# Side-chain swaps in a nanobody against SdhE

The target is the FAD assembly factor SdhE from Rhodobacterales: MSEPLDVMRKRLHMRSIRRGIKEMDLILMGFSKAHLAGLDATQLAVYDRLLNENDHDLYQWVSGQSDGPTEYDTLMAIIREGAVGVTRPTA

The starting binder is a 123-residue nanobody: EVQLVESGGGLVQPGGSLTLSCAASGFTLSSYSMAWYRQAPGKKRELVAGINSDGMALYMDSVKGRFTISRDNAKNSVYLQMNSLRAEDTAVYYCATLYYRPPGSTGSRKNLWGQGTLVTVSS

Co-folded model of the target and the binder:
Amino acid sequence: MSEPLDVMRKRLHMRSIRRGIKEMDLILMGFSKAHLAGLDATQLAVYDRLLNENDHDLYQWVSGQSDGPTEYDTLMAIIREGAVGVTRPTA
Amino acid sequence: EVQLVESGGGLVQPGGSLTLSCAASGFTLSSYSMAWYRQAPGKKRELVAGINSDGMALYMDSVKGRFTISRDNAKNSVYLQMNSLRAEDTAVYYCATLYYRPPGSTGSRKNLWGQGTLVTVSS
Repeated sequence: MSEPLDVMRKRLHMRSIRRGIKEMDLILMGFSKAHLAGLDATQLAVYDRLLNENDHDLYQWVSGQSDGPTEYDTLMAIIREGAVGVTRPTA
Repeated sequence: EVQLVESGGGLVQPGGSLTLSCAASGFTLSSYSMAWYRQAPGKKRELVAGINSDGMALYMDSVKGRFTISRDNAKNSVYLQMNSLRAEDTAVYYCATLYYRPPGSTGSRKNLWGQGTLVTVSS
């Protein structure tokens, strides 16, 4: 039986805020608070897979220091938009 | 030279519809993820919708159910169908190629931006 979406969103929120790198915790917390409720089951599954990536790589991607796999491009656009006020100047 | 050119903006009454178009030139958009952003006066630019190269679309809550992003790789274009428009949708709308890298470049990918097209929703 698949996980109810509300349970999945809560689990993913907890995984977003407990990465152990301060900037990444702030960026992913901002993303999860603002957007998880709006993601459908397919998009939540892609986010779940993103959170299983190596944390060093994930940090490089969410901070904009290196490219990530193209399957995450639209999620990364949202995540990186939230990063502008945390790790990077606006515009 | 590479560029994105938006069109289709204009003045529309609340509840109305508009279709925005974005044509790419100088590169083929078929392998890129594309997005629409908007910037209202005095506000930060915000993502509206994105579409991956495989056609999977993602929408922000404020526009979900009203806006549809689509792509036509044969026309090298991406579109934003906007229905049930509200005053809060008034903004300059920007098309973007997500994480573009010029041919021959080894640097990090950056968004390629259009110049924007103004949408005004007013009675």

The site on SdhE includes a helical stretch from Thr70 to Glu81, a neighbouring, mostly helical patch from Ala34 to Val46, and a loop from Gly64 to Gly68. It offers acidic side chains, such as Asp67 and Asp73, and hydrophobic ones, such as Leu75 and Ile78.

Every structure and effect on binding here comes from computation, not experiment. Numbering runs sequentially along each chain, without an antibody scheme. Swaps are always in the binder, and each design is compared with the parent sequence, the best so far.

## CDR3 and the edge of CDR2

The first design swaps Leu98 to Gln and Arg109 to Lys. Binding-wise, it is predicted to be impaired. In the parent sequence, Leu98 rests on target Asp73, Thr74 and Ala77, while Arg109 forms salt bridges with target Asp67 and Asp73. Gln adds polarity, and Lys keeps the charge without arginine's broad hydrogen-bonding head. Either could matter, but the variant cannot be placed reliably.

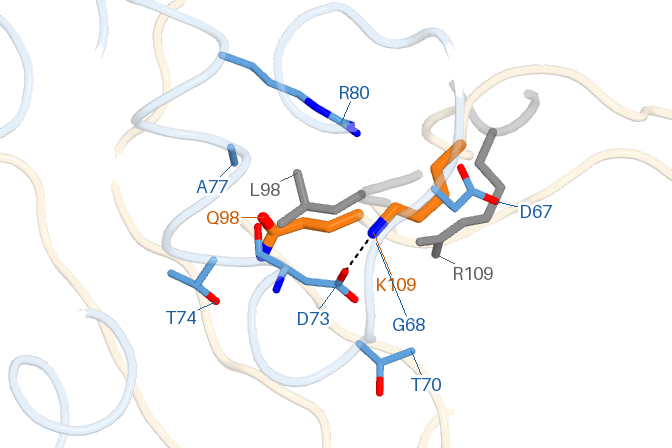
Leu98 to Gln and Arg109 to Lys near target Asp67 and Asp73, with old side chains gray, new ones orange and target residues blue. The close-ups each come from a single predicted structure, whose polar contacts are dashed; some don't hold up in repeat predictions, and the text doesn't count them.

Swapping Tyr99 to Arg and Ser105 to Gly probably leaves affinity about the same, per the model. Arg99 trades tyrosine's packing on target Asp73, Met76 and Arg80 for salt bridges to Asp67 and Asp73. Meanwhile, binder Arg109 loses hydrogen bonds to the target loop, so gains and losses may cancel. Position 105 makes no lasting contact either way. The parent sequence stays.

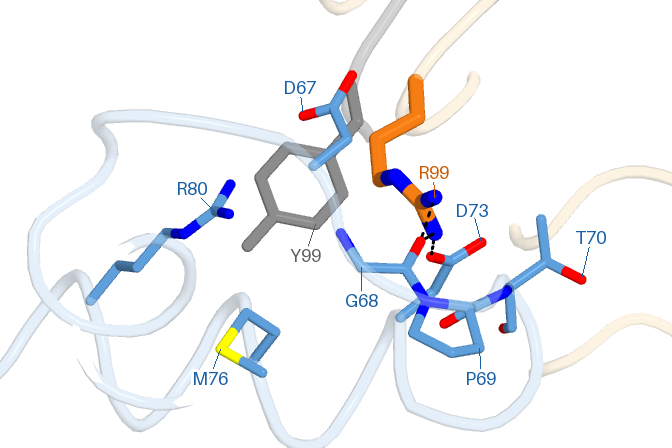
Tyr99 to Arg, with target Asp67, Asp73 and Arg80.

The design with Gly50 to Phe and Ser108 to Gln is predicted to perform far worse than the parent sequence. Gly50 only grazes target Thr74, as Ser108 does target Asp67. Position 50 may have little room for a side chain, though no dependable pose confirms this.

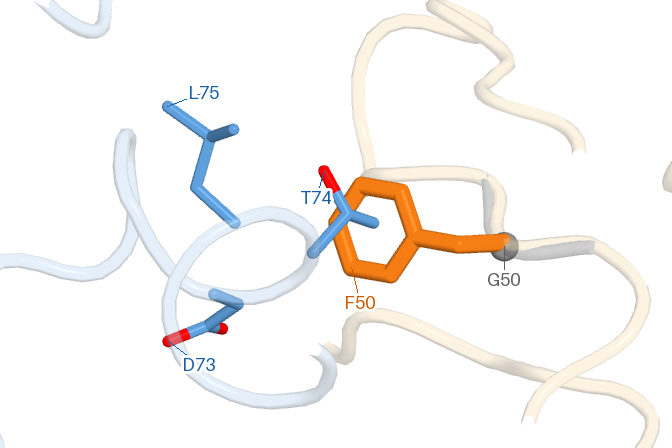
Gly50 to Phe laid onto the earlier pose, with target Asp73, Thr74 and Leu75.

If Leu98 to Val and Arg101 to Leu are made, binding is expected to be poorer. Leu101 cannot keep arginine's salt bridge to target Asp67, and the shorter Val98 may fit the target helix less well. Both are inferences, since the variant's placement is uncertain.

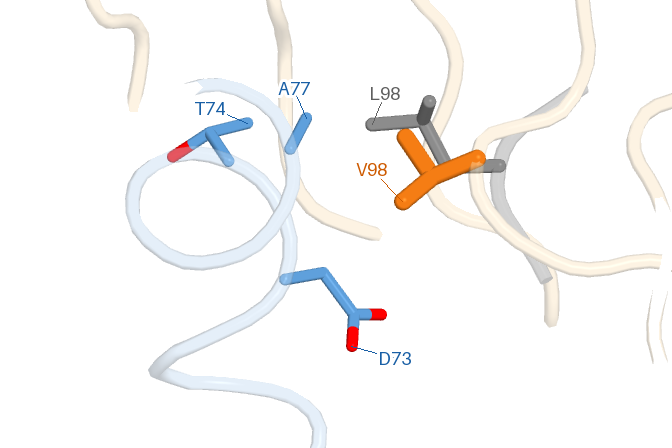
Leu98 to Val, with target Asp73, Thr74 and Ala77.

## Around target Thr74 and the Asp67 loop

According to the prediction, Asn52 to Gln with Ser108 to Arg makes the binder far better at holding the target. Asn52 hydrogen-bonds only to target Thr74. Gln, one methylene longer, also reaches the backbone of target Glu71 and Asp73. Arg108 lies against target Asp67 and bonds to the backbone of target Gly64. Either swap may contribute, and both are carried forward, although binder Ser33 loses its hold on target Asp73 and binder Arg109 its salt bridge to Asp67.

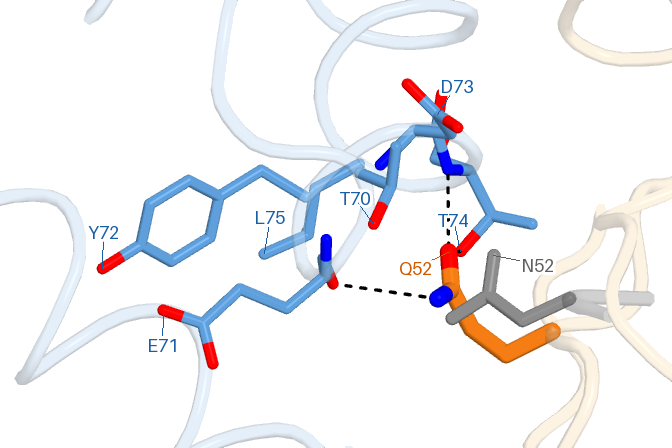
Asn52 to Gln, with target Glu71, Asp73 and Thr74.

In our computational screen, Ser33 to Asn with Tyr59 to His is predicted to strengthen binding. Where Ser33 now only brushes the target, the longer Asn hydrogen-bonds to target Asp73 and the Thr70 backbone. Binder Arg109 also regains its salt bridge to target Asp67. Position 59 skims target His35 and Ile78 before and after, so the contacts point to Asn33 without isolating it. Both swaps join the parent sequence.

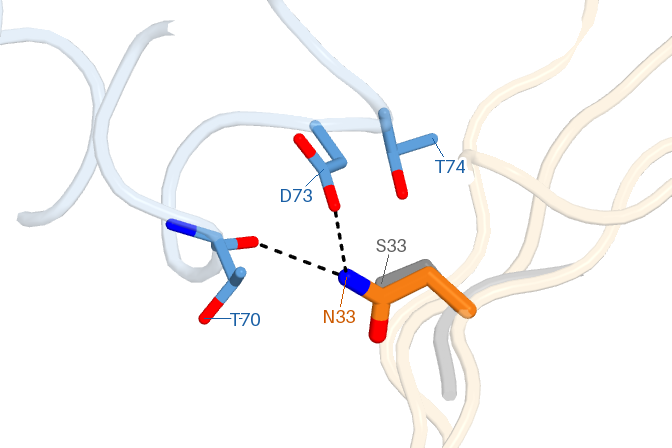
Ser33 to Asn, with target Thr70, Asp73 and Thr74.

With Asn33 to Ser and Arg108 to Leu, modelled binding is impaired. Ser33 gives up the hydrogen bonds to target Thr70 and Asp73. Leu108 still lies along target Gln65, Ser66 and Asp67, but its side chain cannot bond to target Gly64. The lost polar contacts plausibly explain the decline.

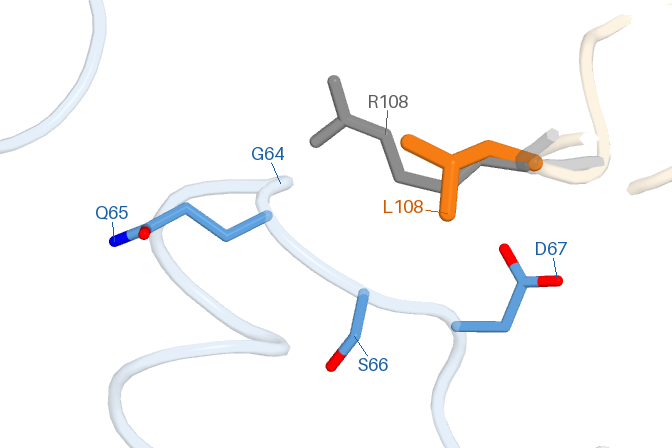
Arg108 to Leu, with target Gly64 through Asp67.

Per the model, Ala57 to Tyr with Arg109 to Tyr probably lowers affinity sharply. Position 57 bonds to target Gln43 through its own backbone, so that contact survives. Tyr109 still touches target Asp67, but the salt bridges to both aspartates and the hydrogen bonds to the loop disappear. Removing a positive charge from this acidic patch is the likelier cause.

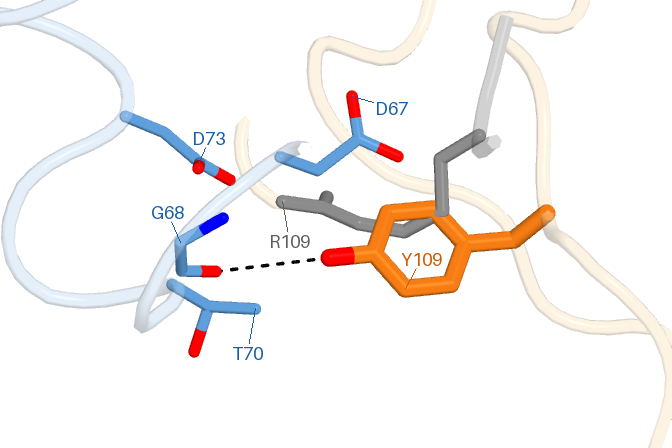
Arg109 to Tyr, with target Asp67, Gly68 and Asp73.

Against the target, the design with Gly50 to Ser and Arg109 to His is predicted to fare far worse than the parent sequence. His is shorter than Arg and mostly neutral, so it seems ill-suited to spanning target Asp67 and Asp73. No trustworthy pose emerges, and Ser50 may share the blame.

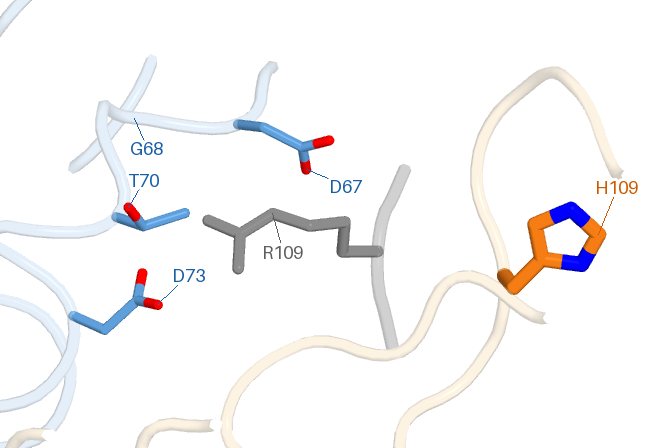
Arg109 to His laid onto the earlier pose, with target Asp67 and Asp73.

## CDR2 and its neighbours on the target helices

If Leu58 to Gln and Leu98 to Phe are made, binding is expected to be much poorer. Leu58 sits against target Gln43, Thr74, Leu75 and Ile78. Gln loses the Leu75 contact and brings an amide into a largely hydrophobic spot, which may be costly. Phe98 keeps leucine's partners, though its bulk could matter too, and binder Arg101 loses its salt bridge to target Asp67.

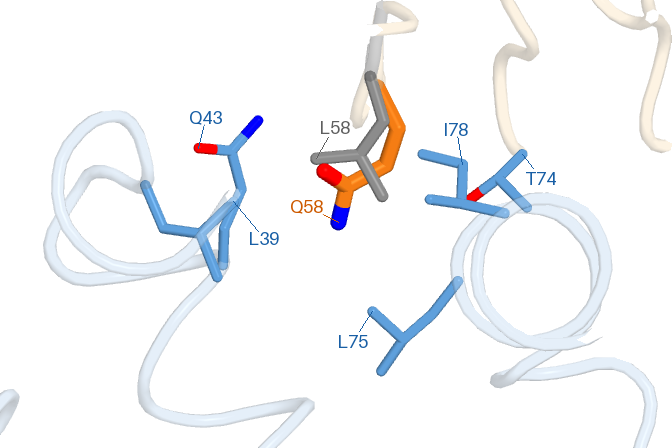
Leu58 to Gln, with target Gln43, Leu75 and Ile78.

According to the prediction, Gln52 to Asn with His59 to Tyr makes the binder far worse at holding the target. In this parent sequence, Gln52 bonds to the backbone of target Thr70, Glu71 and Thr74. Asn loses those bonds, keeping only its packing and side-chain hydrogen bond with Thr74. Position 59 stays peripheral, which suggests that the amide's reach at 52 matters.

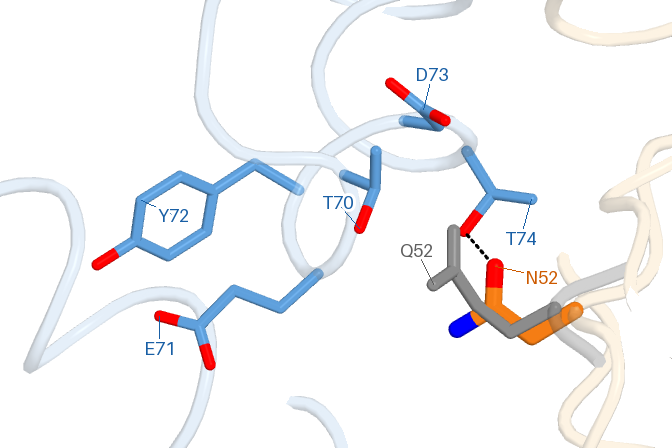
Gln52 to Asn, with target Thr70, Glu71 and Thr74.

In our screen, Asn33 to His with His59 to Gln is predicted to weaken binding greatly. His33 keeps the bond to target Thr70 but loses the one to Asp73, and binder Gln52 lets go of Thr70. Gln59 has no persistent contact. The ring at 33 may disturb a shared polar network, though the two swaps are not separated.

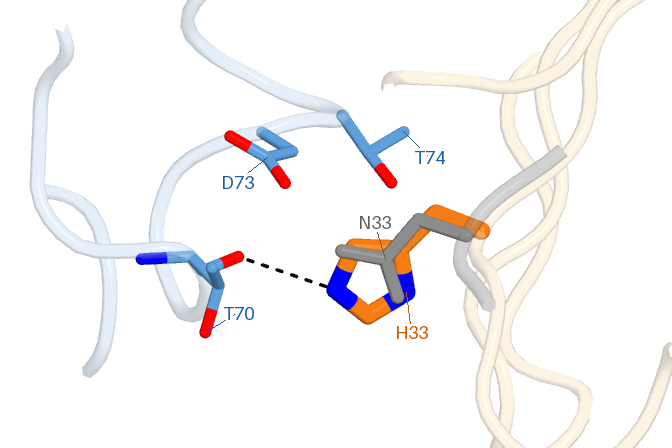
Asn33 to His, with target Thr70, Asp73 and Thr74.

Binding-wise, the design with Ile51 to His and Gln52 to Tyr is predicted to be severely impaired. A rigid tyrosine is unlikely to reproduce glutamine's bonds to the target backbone. Ile51 hardly meets target Thr74 and may instead support CDR2 itself. Without a reliable pose, both ideas remain tentative.

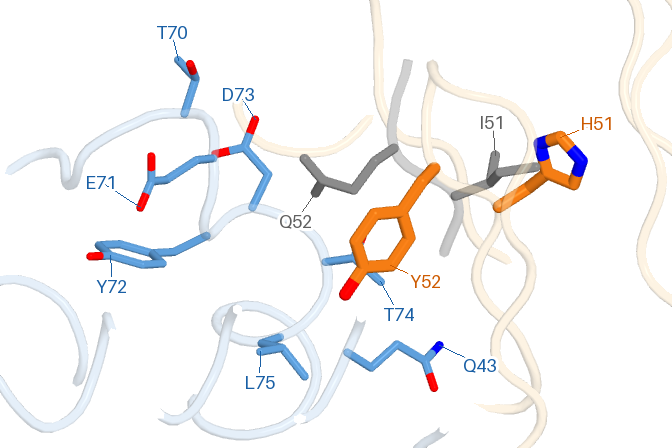
Ile51 to His and Gln52 to Tyr, with target Thr70, Glu71 and Thr74.

Per the model, Ile51 to Asn with Met56 to Tyr probably lowers affinity by a wide margin. Tyr56 gains a hydrogen bond to target Asp40 but loses methionine's contact with target Val46. Binder Leu47 also loses packing on target Ala77 and a backbone bond to Glu81. Contacts at 51 are unchanged and explain little, though a polar residue there might unsettle the fold.

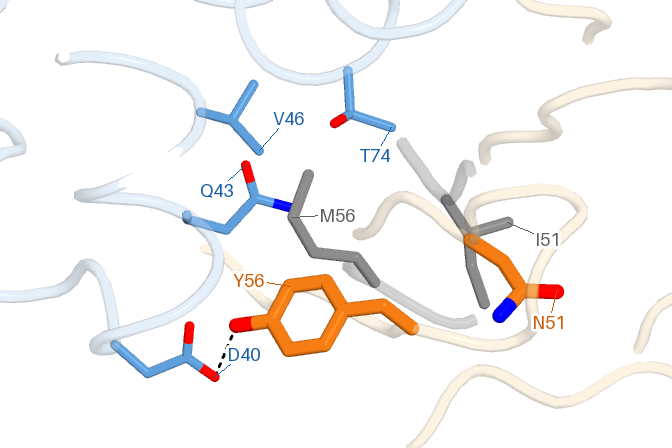
Ile51 to Asn and Met56 to Tyr, with target Asp40, Gln43, Val46 and Thr74.

The design with Leu58 to Tyr and Arg108 to Leu is predicted to perform better than the parent sequence. Tyr58 keeps all of leucine's partners and extends to target Leu39, while binder Met56 picks up target Thr42. Leu108 covers the target loop without bonding to Gly64. Because Leu108 also appears in an earlier, weaker design, fuller packing at 58 is the more plausible explanation, though it is not tested alone. Both swaps are kept.

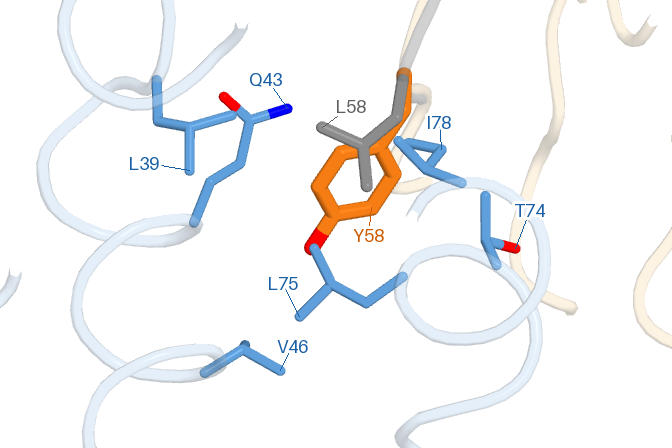
Leu58 to Tyr, with target Leu39, Gln43, Leu75 and Ile78.

## Binder positions 33 and 50

If Asn33 to Asp and Gly50 to Trp are made, binding is expected to be far poorer. The binder adopts a different pose, with its Asp33 paired to target Lys33 and its Trp50 against target Leu26. Repulsion from target Asp73 and crowding near Thr74 could each disfavor the original arrangement.

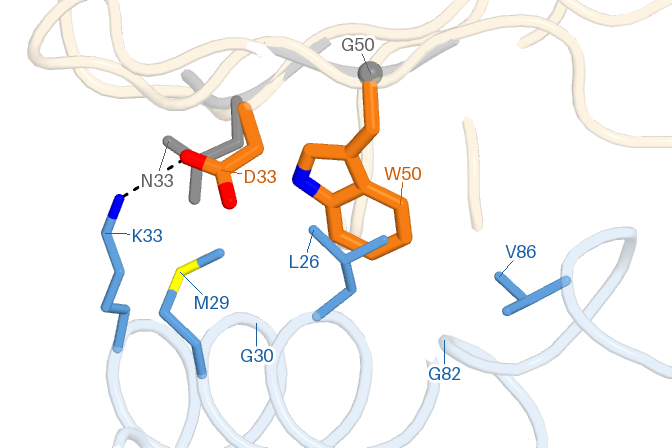
Asn33 to Asp and Gly50 to Trp, with the old binder laid onto the new pose near target Leu26 and Lys33.

According to the prediction, Asn33 to Tyr with Gly50 to Leu makes the binder worse at holding the target. Tyr33 bonds to target Thr74 in place of Thr70 and Asp73, and Leu50 adds only glancing contacts. Binder Tyr99 gains bonds to the target backbone, but binder Gln52 loses those to Thr70 and Glu71, perhaps displaced by the added bulk.

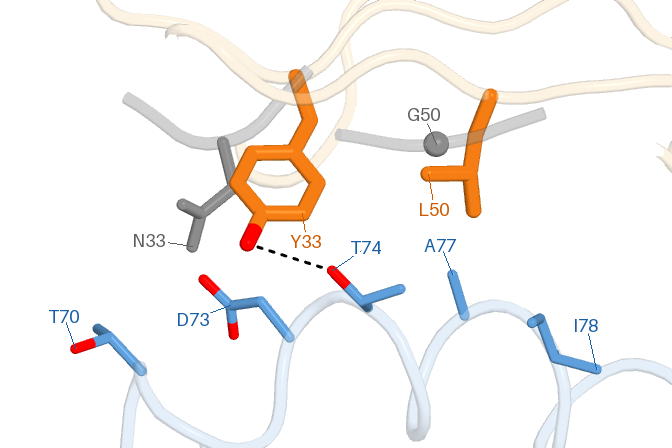
Asn33 to Tyr and Gly50 to Leu, with target Thr70, Asp73, Thr74 and Ile78.

## The whole interface

The best design carries Asn33, Gln52, Tyr58, His59 and Leu108. It is predicted to bind far better than the start, and its interface is modelled with confidence.

Its sequence is: EVQLVESGGGLVQPGGSLTLSCAASGFTLSSYNMAWYRQAPGKKRELVAGIQSDGMAYHMDSVKGRFTISRDNAKNSVYLQMNSLRAEDTAVYYCATLYYRPPGSTGLRKNLWGQGTLVTVSS

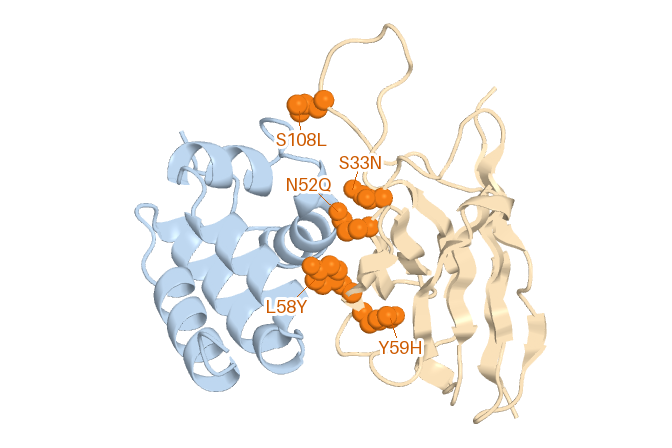
The final complex, with the target pale blue, the binder pale orange and side chains that differ from the start as orange spheres.

The predictions favor three kinds of chemistry. Near target Thr70 to Thr74, they favor neutral amides of suitable length, binder Asn33 and Gln52. At target Asp67 and Asp73, they favor binder Arg109 supported by Arg101, while another arginine at 99 brings no evident gain. Across the helices they favor hydrophobic packing: binder Tyr58 among target Leu39, Leu75 and Ile78, accompanied by binder Leu47, Met56, Met60 and Leu98. Binder position 108 can cover the target loop without a charge.

Since the swaps all come in pairs, rules for single positions remain inferences. With that caution, the predictions favor keeping binder Gly50 and Ile51 despite their faint contacts, and avoiding rings or an acid at 33, a shorter or aromatic residue at 52, glutamine at 58, and replacement of Leu98 or Arg109.